Interviewer: What surface of the target does the binder cover?

Designer: A patch of strands and adjoining loops on a DUF1934 domain-containing protein from Alicyclobacillus, mixing aromatic residues and methionines with charged side chains. The binder is a nanobody. Every structure and binding effect here is computed, not measured.

Interviewer: I'll number each chain sequentially, without an antibody scheme.

The target: MHTNSGSGNQSMSPDKRTCVLTWVRRTDALQQPETEQISDVVWQQKAGAHYLSYEEPVSDAAGTVRTTLRLEADAITWIRHGVINWTHTFRAGEHHTSHMAMGPQSVSISTTTTSLHVDVGPNGGHATLVYAMQMAGEESDVALELTFEA

The starting nanobody: QVQLVESGGGSVQAGGSLRLSCAASGNVGSLFSMGWFRQGPGKEREGVASIYLAFDAAYYTDSVKGRFTISQDNAKNTIYLQMNSLKPEDTAMYFCAGSTNVLRLGMAPSNYAYWGRGTQVTVSS

This is the structural model for those sequences.
């Protein structure tokens, strides 16, 4: 049996791949947009949705969070498990309230999504998300653009 | 829209202590996290300690754990860094930083959009 994996493992199930996720985030408060790239993101398609999963270290000593973005035609769901637990769904025209938890403490996060578009092709995808977020009695407007490529 | 002003830097002999303060003003309710970073001579800026404000949850880089403590006074929109058992290698410009991004975690400088101008800490042997 021969597998063709020299420097990295490219042999995954047909509905599971590795990709690079790029974020561009804009708010009224930022002088310039925030741009981030996350490598080694696991992209999986299941039951009509696309899942992008990656780990986020909270510090260099301990404490990680596994973050999964579930992309659907009309929704994006942010899922965190680990040191922080959180599930939040964005859907155009909807108000959504969730609770982000760390140990016994919890914070309420509310959003009103004004627009959301998700377009996923065979080698990657693009999503845009515009929303108002309320936390700790303050509201901020956010525009987020996501791109992922296998 | 968020301004951060550090204070409390100075010179101290090894083994001594200093307390840094960072006062936040402007749209401070939007802050999800704040942190302390440092940049020594000829070195890159590195994370020292961070705090997720609503949770009062603090995290530290390994080299300062047990010696430094980050804390907050929510009523004053101020965070602190208590620095004990200081060593010459702690000599650096110390920066306060803030983030409004609930979608990113960790102490990488790229996670933080707001920065103070810094305060110098010098530890003599």
């Amino acid at each position: 049996m021969h597998t063709n994996s020299g420097s990295g493992n490219q042999s995954m199930s047909p509905d599971k791949r590795t990709c690079v996720l790029t974020w561009v985030r804009r708010t009224d408060a930022l002088q310039q947009p925030e741009t981030e790239q996350i490598s080694d993101v696991v992209w999986q398609q299941k039951a009509g949705a696309h899942y992008l999963s990656y780990e986020e270290p909270v510090s260099d000593a301990a404490g990680t969070v596994r973050t999964t973005l579930r992309l659907e035609a009309d929704a994006i769901t942010w899922i965190r498990h680990g040191v922080i637990n959180w599930t939040h769904t964005f859907r155009a025209g909807e108000h959504h309230t969730s609770h982000m938890a760390m140990g016994p403490q919890s914070v309420s996060i509310s959003t009103t999504t004004t627009s959301l578009h998700v377009d996923v092709g065979p080698n990657g995808g693009h999503a845009t998300l515009v929303y108002a977020m309320q936390m700790a009695g303050e509201e901020s407007d956010v525009a987020l653009e996501l791109t992922f490529e296998a | 829209q968020v301004q951060l002003v550090e204070s409390g830097g100075g010179s101290v002999q090894a083994g001594g202590s200093l307390r840094l303060s960072c006062a936040a003003s402007g749209n401070v309710g939007s802050l999800f996290s704040m942190g302390w970073f440092r940049q020594g001579p000829g070195k890159e800026r590195e994370g020292v300690a961070s705090i997720y404000l609503a949770f009062d949850a603090a995290y530290y880089t390994d080299s300062v754990k047990g010696r430094f403590t980050i804390s907050q006074d929510n009523a004053k929109n101020t965070i602190y860094l208590q620095m004990n058992s200081l060593k010459p290698e702690d000599t650096a410009m110390y920066f306060c930083a803030g983030s409004t991004n609930v979608l990113r975690l960790g102490m990488a400088p790229s996670n933080y959009a707001y920065w103070g101008r810094g305060t110098q800490v010098t530890v003599s042997s």

What does the mutation p.Leu103Phe do in CDR3?

Designer: Leu103 lies against target Trp78 and Trp86, its backbone hydrogen-bonded to Arg80. Phenylalanine is predicted to strengthen binding. It keeps those contacts and adds target Trp23, so the larger ring probably fills this aromatic pocket better. This becomes the template, the design that subsequent rounds modify and are compared with.

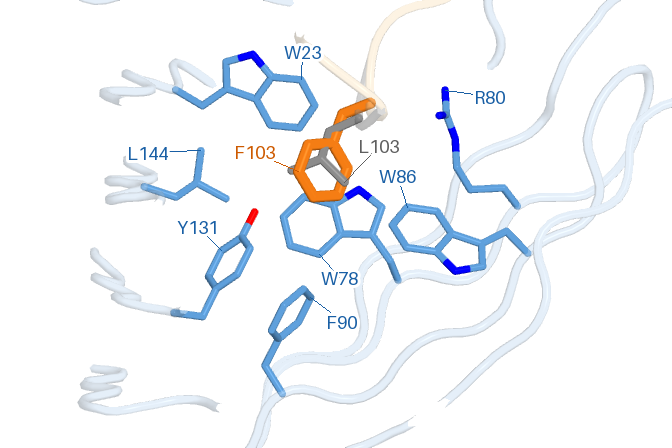
Binder p.Leu103Phe near target Trp23, Trp78 and Trp86, with the old side chain gray, the new orange and target residues blue. The close-ups each come from a single predicted structure, whose polar contacts are dashed; the text goes by what most predictions agree on, which may be fewer bonds.

Interviewer: And p.Met107Arg with p.Ala113Lys, both in CDR3?

Designer: Met107 rests on target Ser59, while Ala113 grazes target Leu30 and Glu34. The pair is predicted to bind more weakly and is dropped. Arginine still meets Ser59 and lysine meets Glu34, but neither forms a salt bridge, and binder Asn101 loses its hydrogen bond to Glu34.

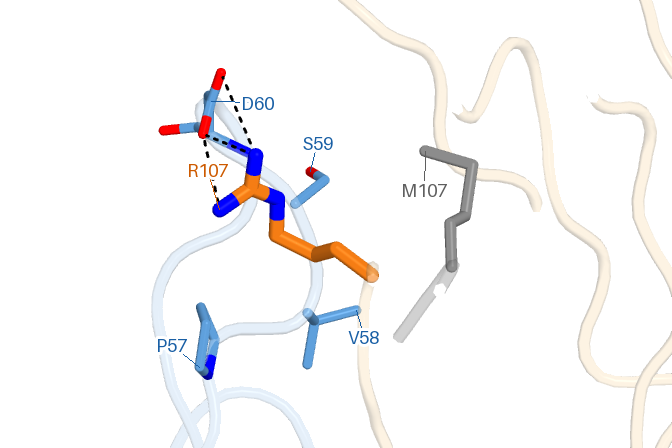
Binder p.Met107Arg beside target Ser59 and Asp60.

Interviewer: What about p.Ala113Lys alone?

Designer: Replacing that lightly touching alanine leaves predicted binding about the same, so the template stands. Lysine lies against target Leu30 and Glu34 without evident benefit. The previous loss therefore probably comes from Arg107, or from the combination.

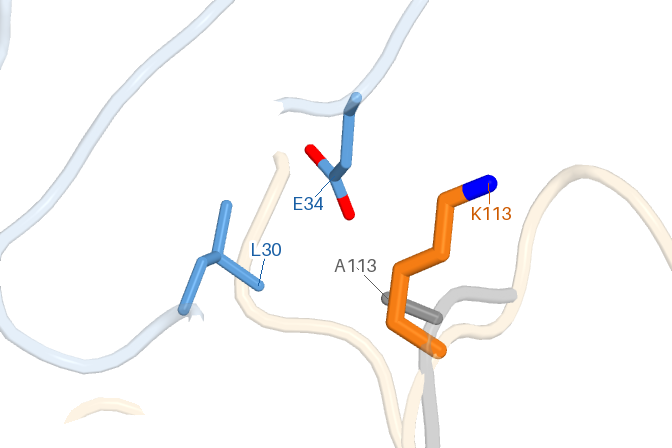
Binder p.Ala113Lys with target Leu30 and Glu34.

Interviewer: How about p.Ser30Asn in CDR1 with p.Tyr59Arg in CDR2?

Designer: Ser30 brushes target Ala29, and Tyr59 contacts target Ala62 and Met102. This design is predicted to bind more tightly and becomes the template. The pose shifts: Asn30 hydrogen-bonds to the target backbone at Met135, Gly137 and Glu138, and binder Asn27 and Gly29 also bond to that loop. Arg59 lies along target Pro57, Val58 and Ser59. Either site could explain the gain.

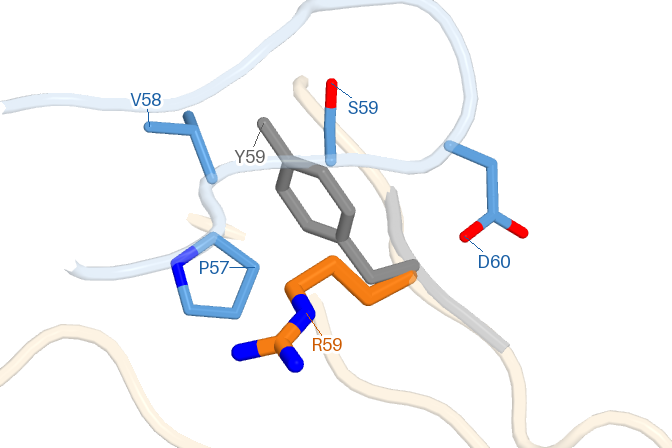
Binder p.Tyr59Arg near target Pro57 to Asp60, with the old binder laid onto the new pose.

Interviewer: What happens with p.Tyr52Met in CDR2?

Designer: Tyr52 sits against target Val58. The mutation is predicted to strengthen binding, and it joins the template. Methionine reaches both Val58 and target Ile84, perhaps because a flexible, nonpolar chain fits these branched residues better than a rigid ring. Binder Ser99 also gains a hydrogen bond to target Glu34.

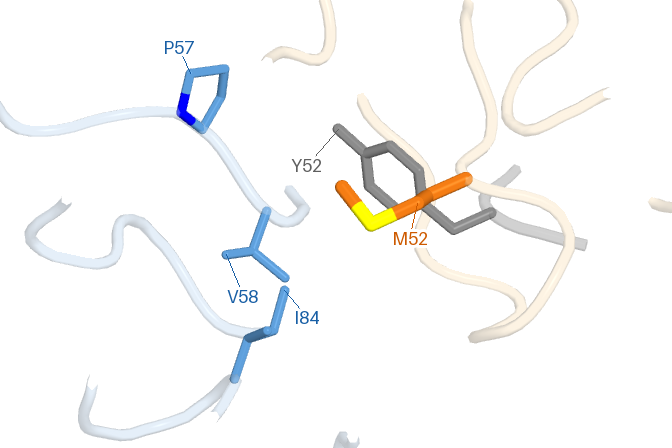
Binder p.Tyr52Met with target Val58 and Ile84.

Interviewer: And p.Val102Pro in CDR3?

Designer: Val102 touches target Trp86 and Ile109, with a backbone hydrogen bond to Arg80. Predicted binding is essentially unchanged, and valine stays. Proline keeps the bond and trades Trp86 for target Met133, suggesting that either compact, nonpolar residue fits.

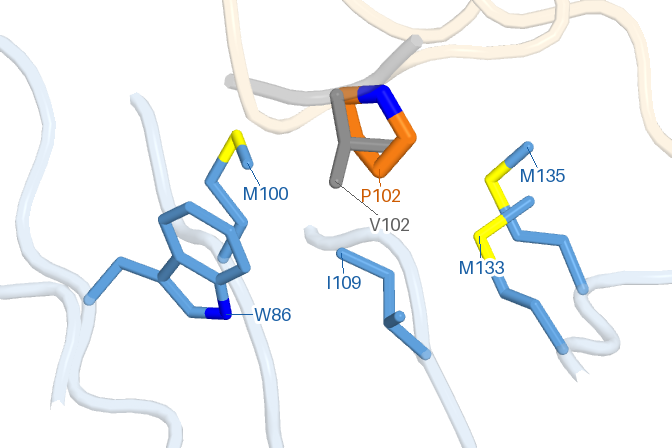
Binder p.Val102Pro among target Trp86, Ile109 and Met133.

Interviewer: What of p.Leu105Ile, in the same loop?

Designer: Leu105 only skims target Glu56, Pro57 and Val58. The swap makes no appreciable difference to predicted binding and isn't kept. Isoleucine just brushes Glu56, so there is probably little packing to gain or lose.

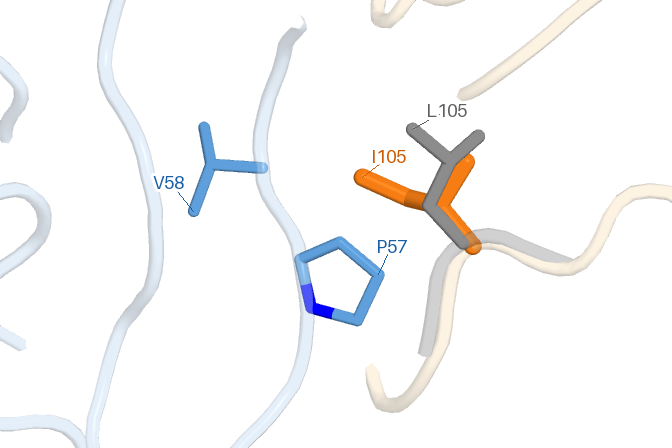
Binder p.Leu105Ile near target Pro57 and Val58.

Interviewer: How does p.Arg59His fare?

Designer: Arg59 runs along target Pro57, Val58 and Ser59. Histidine is predicted to weaken binding, so arginine remains. The shorter residue hydrogen-bonds to target Asp60 but gives up that packing, and binder Tyr60 loses its backbone bond to Asp60. One new bond apparently cannot compensate.

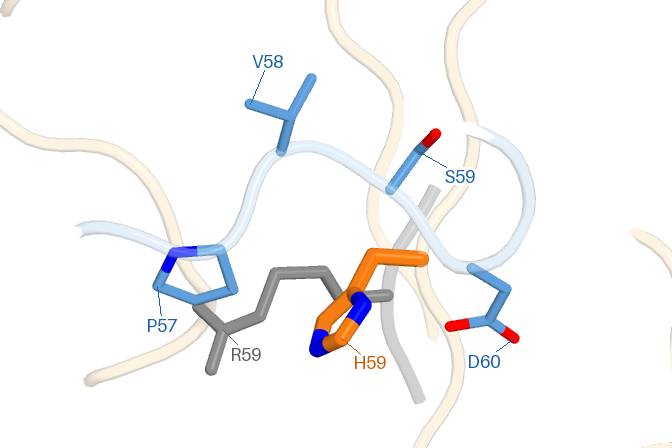
Binder p.Arg59His beside target Pro57 to Asp60.

Interviewer: And p.Ala54Asn in CDR2?

Designer: Ala54 contacts target Val107. The variant is predicted to bind about as tightly, leaving the template as it is. Asparagine makes the same contact, and its amide seems to find no partner.

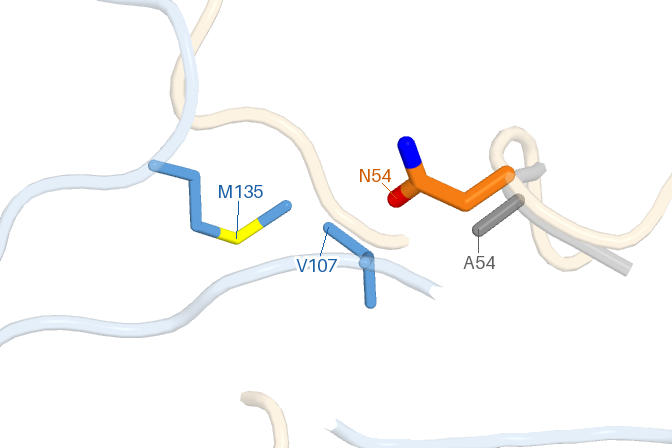
Binder p.Ala54Asn with target Val107 and Met135.

Interviewer: What does p.Leu105Gln do?

Designer: Leucine, again, only skims target Glu56 to Val58. Predicted binding holds steady, and the mutation is set aside. Glutamine merely grazes Val58. With polar and nonpolar replacements tolerated, this side chain probably contributes little.

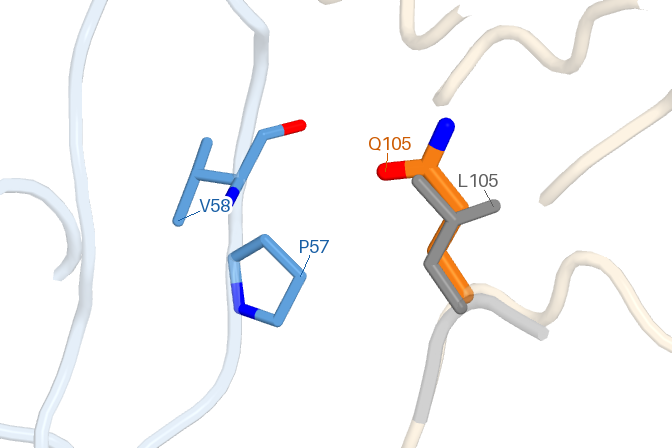
Binder p.Leu105Gln near target Pro57 and Val58.

Interviewer: What about p.Gly98Ser with p.Ser99Leu in CDR3?

Designer: Gly98 lightly touches target Glu34, and Ser99 hydrogen-bonds to it. Together the mutations are predicted to weaken binding greatly and are discarded. Neither new residue holds a steady target contact, and binder Thr100 loses its backbone bond to target Arg25. Leucine lacks serine's hydroxyl, and replacing glycine may distort the loop, but their effects can't be separated.

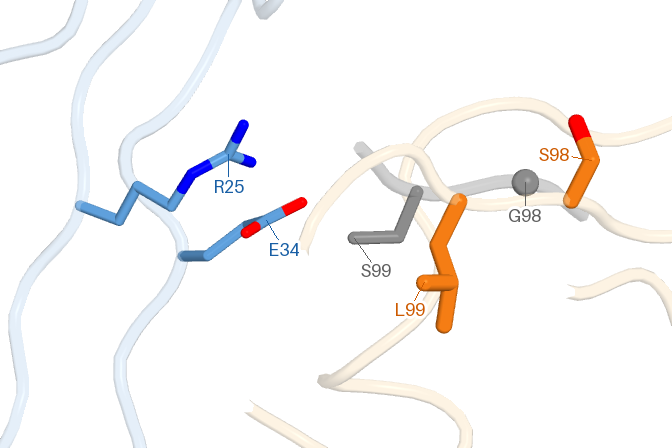
Binder p.Gly98Ser and p.Ser99Leu near target Arg25 and Glu34.

Interviewer: And p.Leu31Gln in CDR1 with p.Arg59Asn?

Designer: Leu31 brushes target Met135, while Arg59 covers target Pro57 to Ser59. This pair is predicted to bind more weakly, so the template stays. Gln31 still only grazes Met135. Asn59 keeps Ser59 and bonds to the backbone of target Asp60 but misses Pro57 and Val58, echoing histidine. Binder Asn27 and Gly29 also lose hydrogen bonds, so either mutation could be responsible.

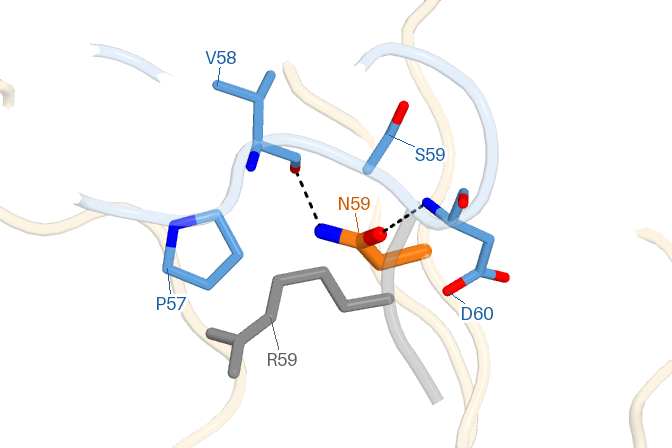
Binder p.Arg59Asn beside target Pro57 to Asp60.

Interviewer: How about p.Tyr114His in CDR3?

Designer: Tyr114 leans on target Gln31. The prediction is for similar binding, and tyrosine is retained. Histidine makes only glancing contact with target Thr27 and Gln31, suggesting that this packing matters little.

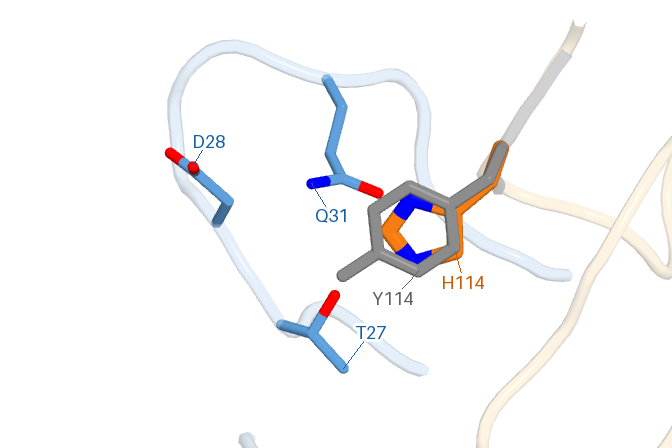
Binder p.Tyr114His near target Thr27 and Gln31.

Interviewer: What comes of p.Asn27His in CDR1 with p.Val102Met?

Designer: Asn27 touches target Gly137 and Glu138, bonding to the latter's backbone. Val102 meets target Trp86, Ile109 and Arg80. The variant is predicted to bind far more weakly and is dropped. His27 still bonds to Glu138, but binder Gly29 and Asn30 lose their bonds to target Ala136 and Met135. Binder Met102 adds target Met100 and Met133, yet its bulk may crowd the site. Either mutation might be displacing CDR1.

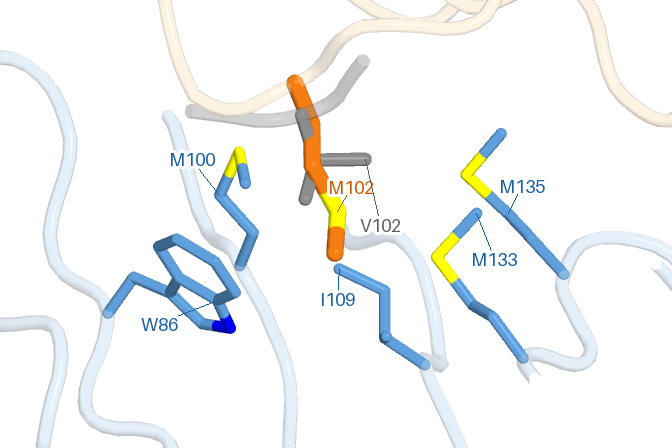
Binder p.Val102Met among target Trp86, Met100, Ile109 and Met133.

Interviewer: And restoring two starting residues, with p.Asn30Ser and p.Phe103Leu?

Designer: Asn30 bonds to the backbone of target Met135, Gly137 and Glu138. Phe103 sits among target Trp78, Trp86, Phe90 and Tyr131. Predicted binding is about level, so the template stands. Serine loses those bonds, while leucine keeps the aromatic neighbors and adds target Trp23 and a backbone bond to Trp78. The changes may offset each other, or neither original substitution may be essential in this pose.

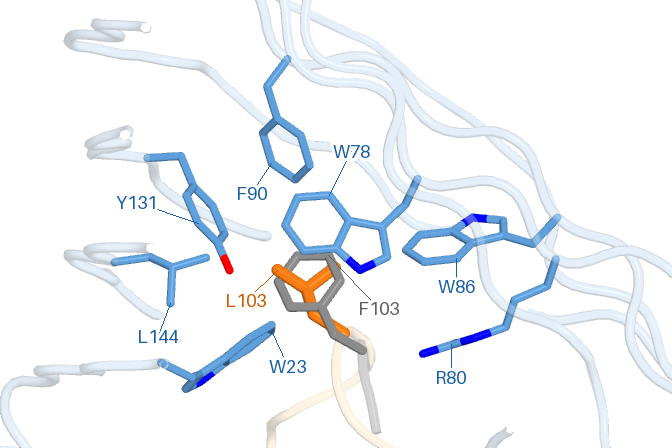
Binder p.Phe103Leu among target Trp23, Trp78, Trp86, Phe90 and Tyr131.

Interviewer: Which design is best overall?

Designer: The template carrying p.Ser30Asn, p.Tyr52Met, p.Tyr59Arg and p.Leu103Phe. It is predicted to bind far more tightly than the start, with a confidently modelled interface.

Its sequence: QVQLVESGGGSVQAGGSLRLSCAASGNVGNLFSMGWFRQGPGKEREGVASIMLAFDAARYTDSVKGRFTISQDNAKNTIYLQMNSLKPEDTAMYFCAGSTNVFRLGMAPSNYAYWGRGTQVTVSS

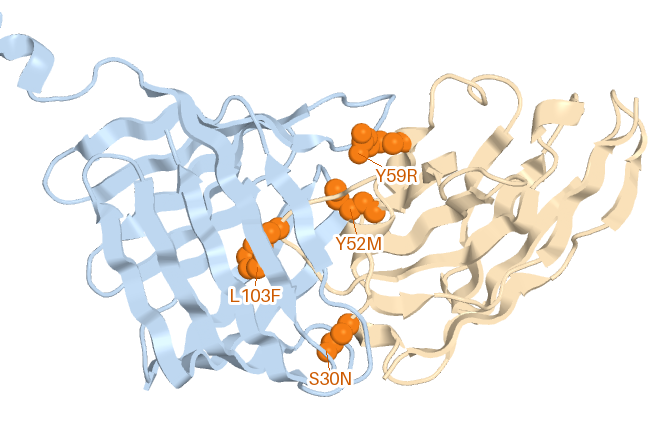
The final complex, target pale blue and binder pale orange, with side chains that differ from the start as orange spheres.

Interviewer: So what does this target want from a binder?

Designer: The predictions favor a hydrophobic residue at binder position 103, phenylalanine or, in the shifted pose, leucine, in the target's aromatic pocket. Beside it they favor compact valine or proline at 102. Binder Arg104, never varied, forms a salt bridge with target Glu36, while binder Ser99 and Thr100 hydrogen-bond to target Glu34 and Arg25.

In CDR2, they favor flexible methionine at 52 against target Val58 and Ile84, and long arginine at 59 along target Pro57 to Ser59. In CDR1, asparagines at 27 and 30 bond to the target's loop backbone, though Asn30 may be dispensable. Binder positions 54, 105, 113 and 114 tolerate the replacements tried.

The predictions argue against shortening binder residue 59, probably against arginine at 107, and most strongly against pairing Ser98 with Leu99 or His27 with Met102 in the binder.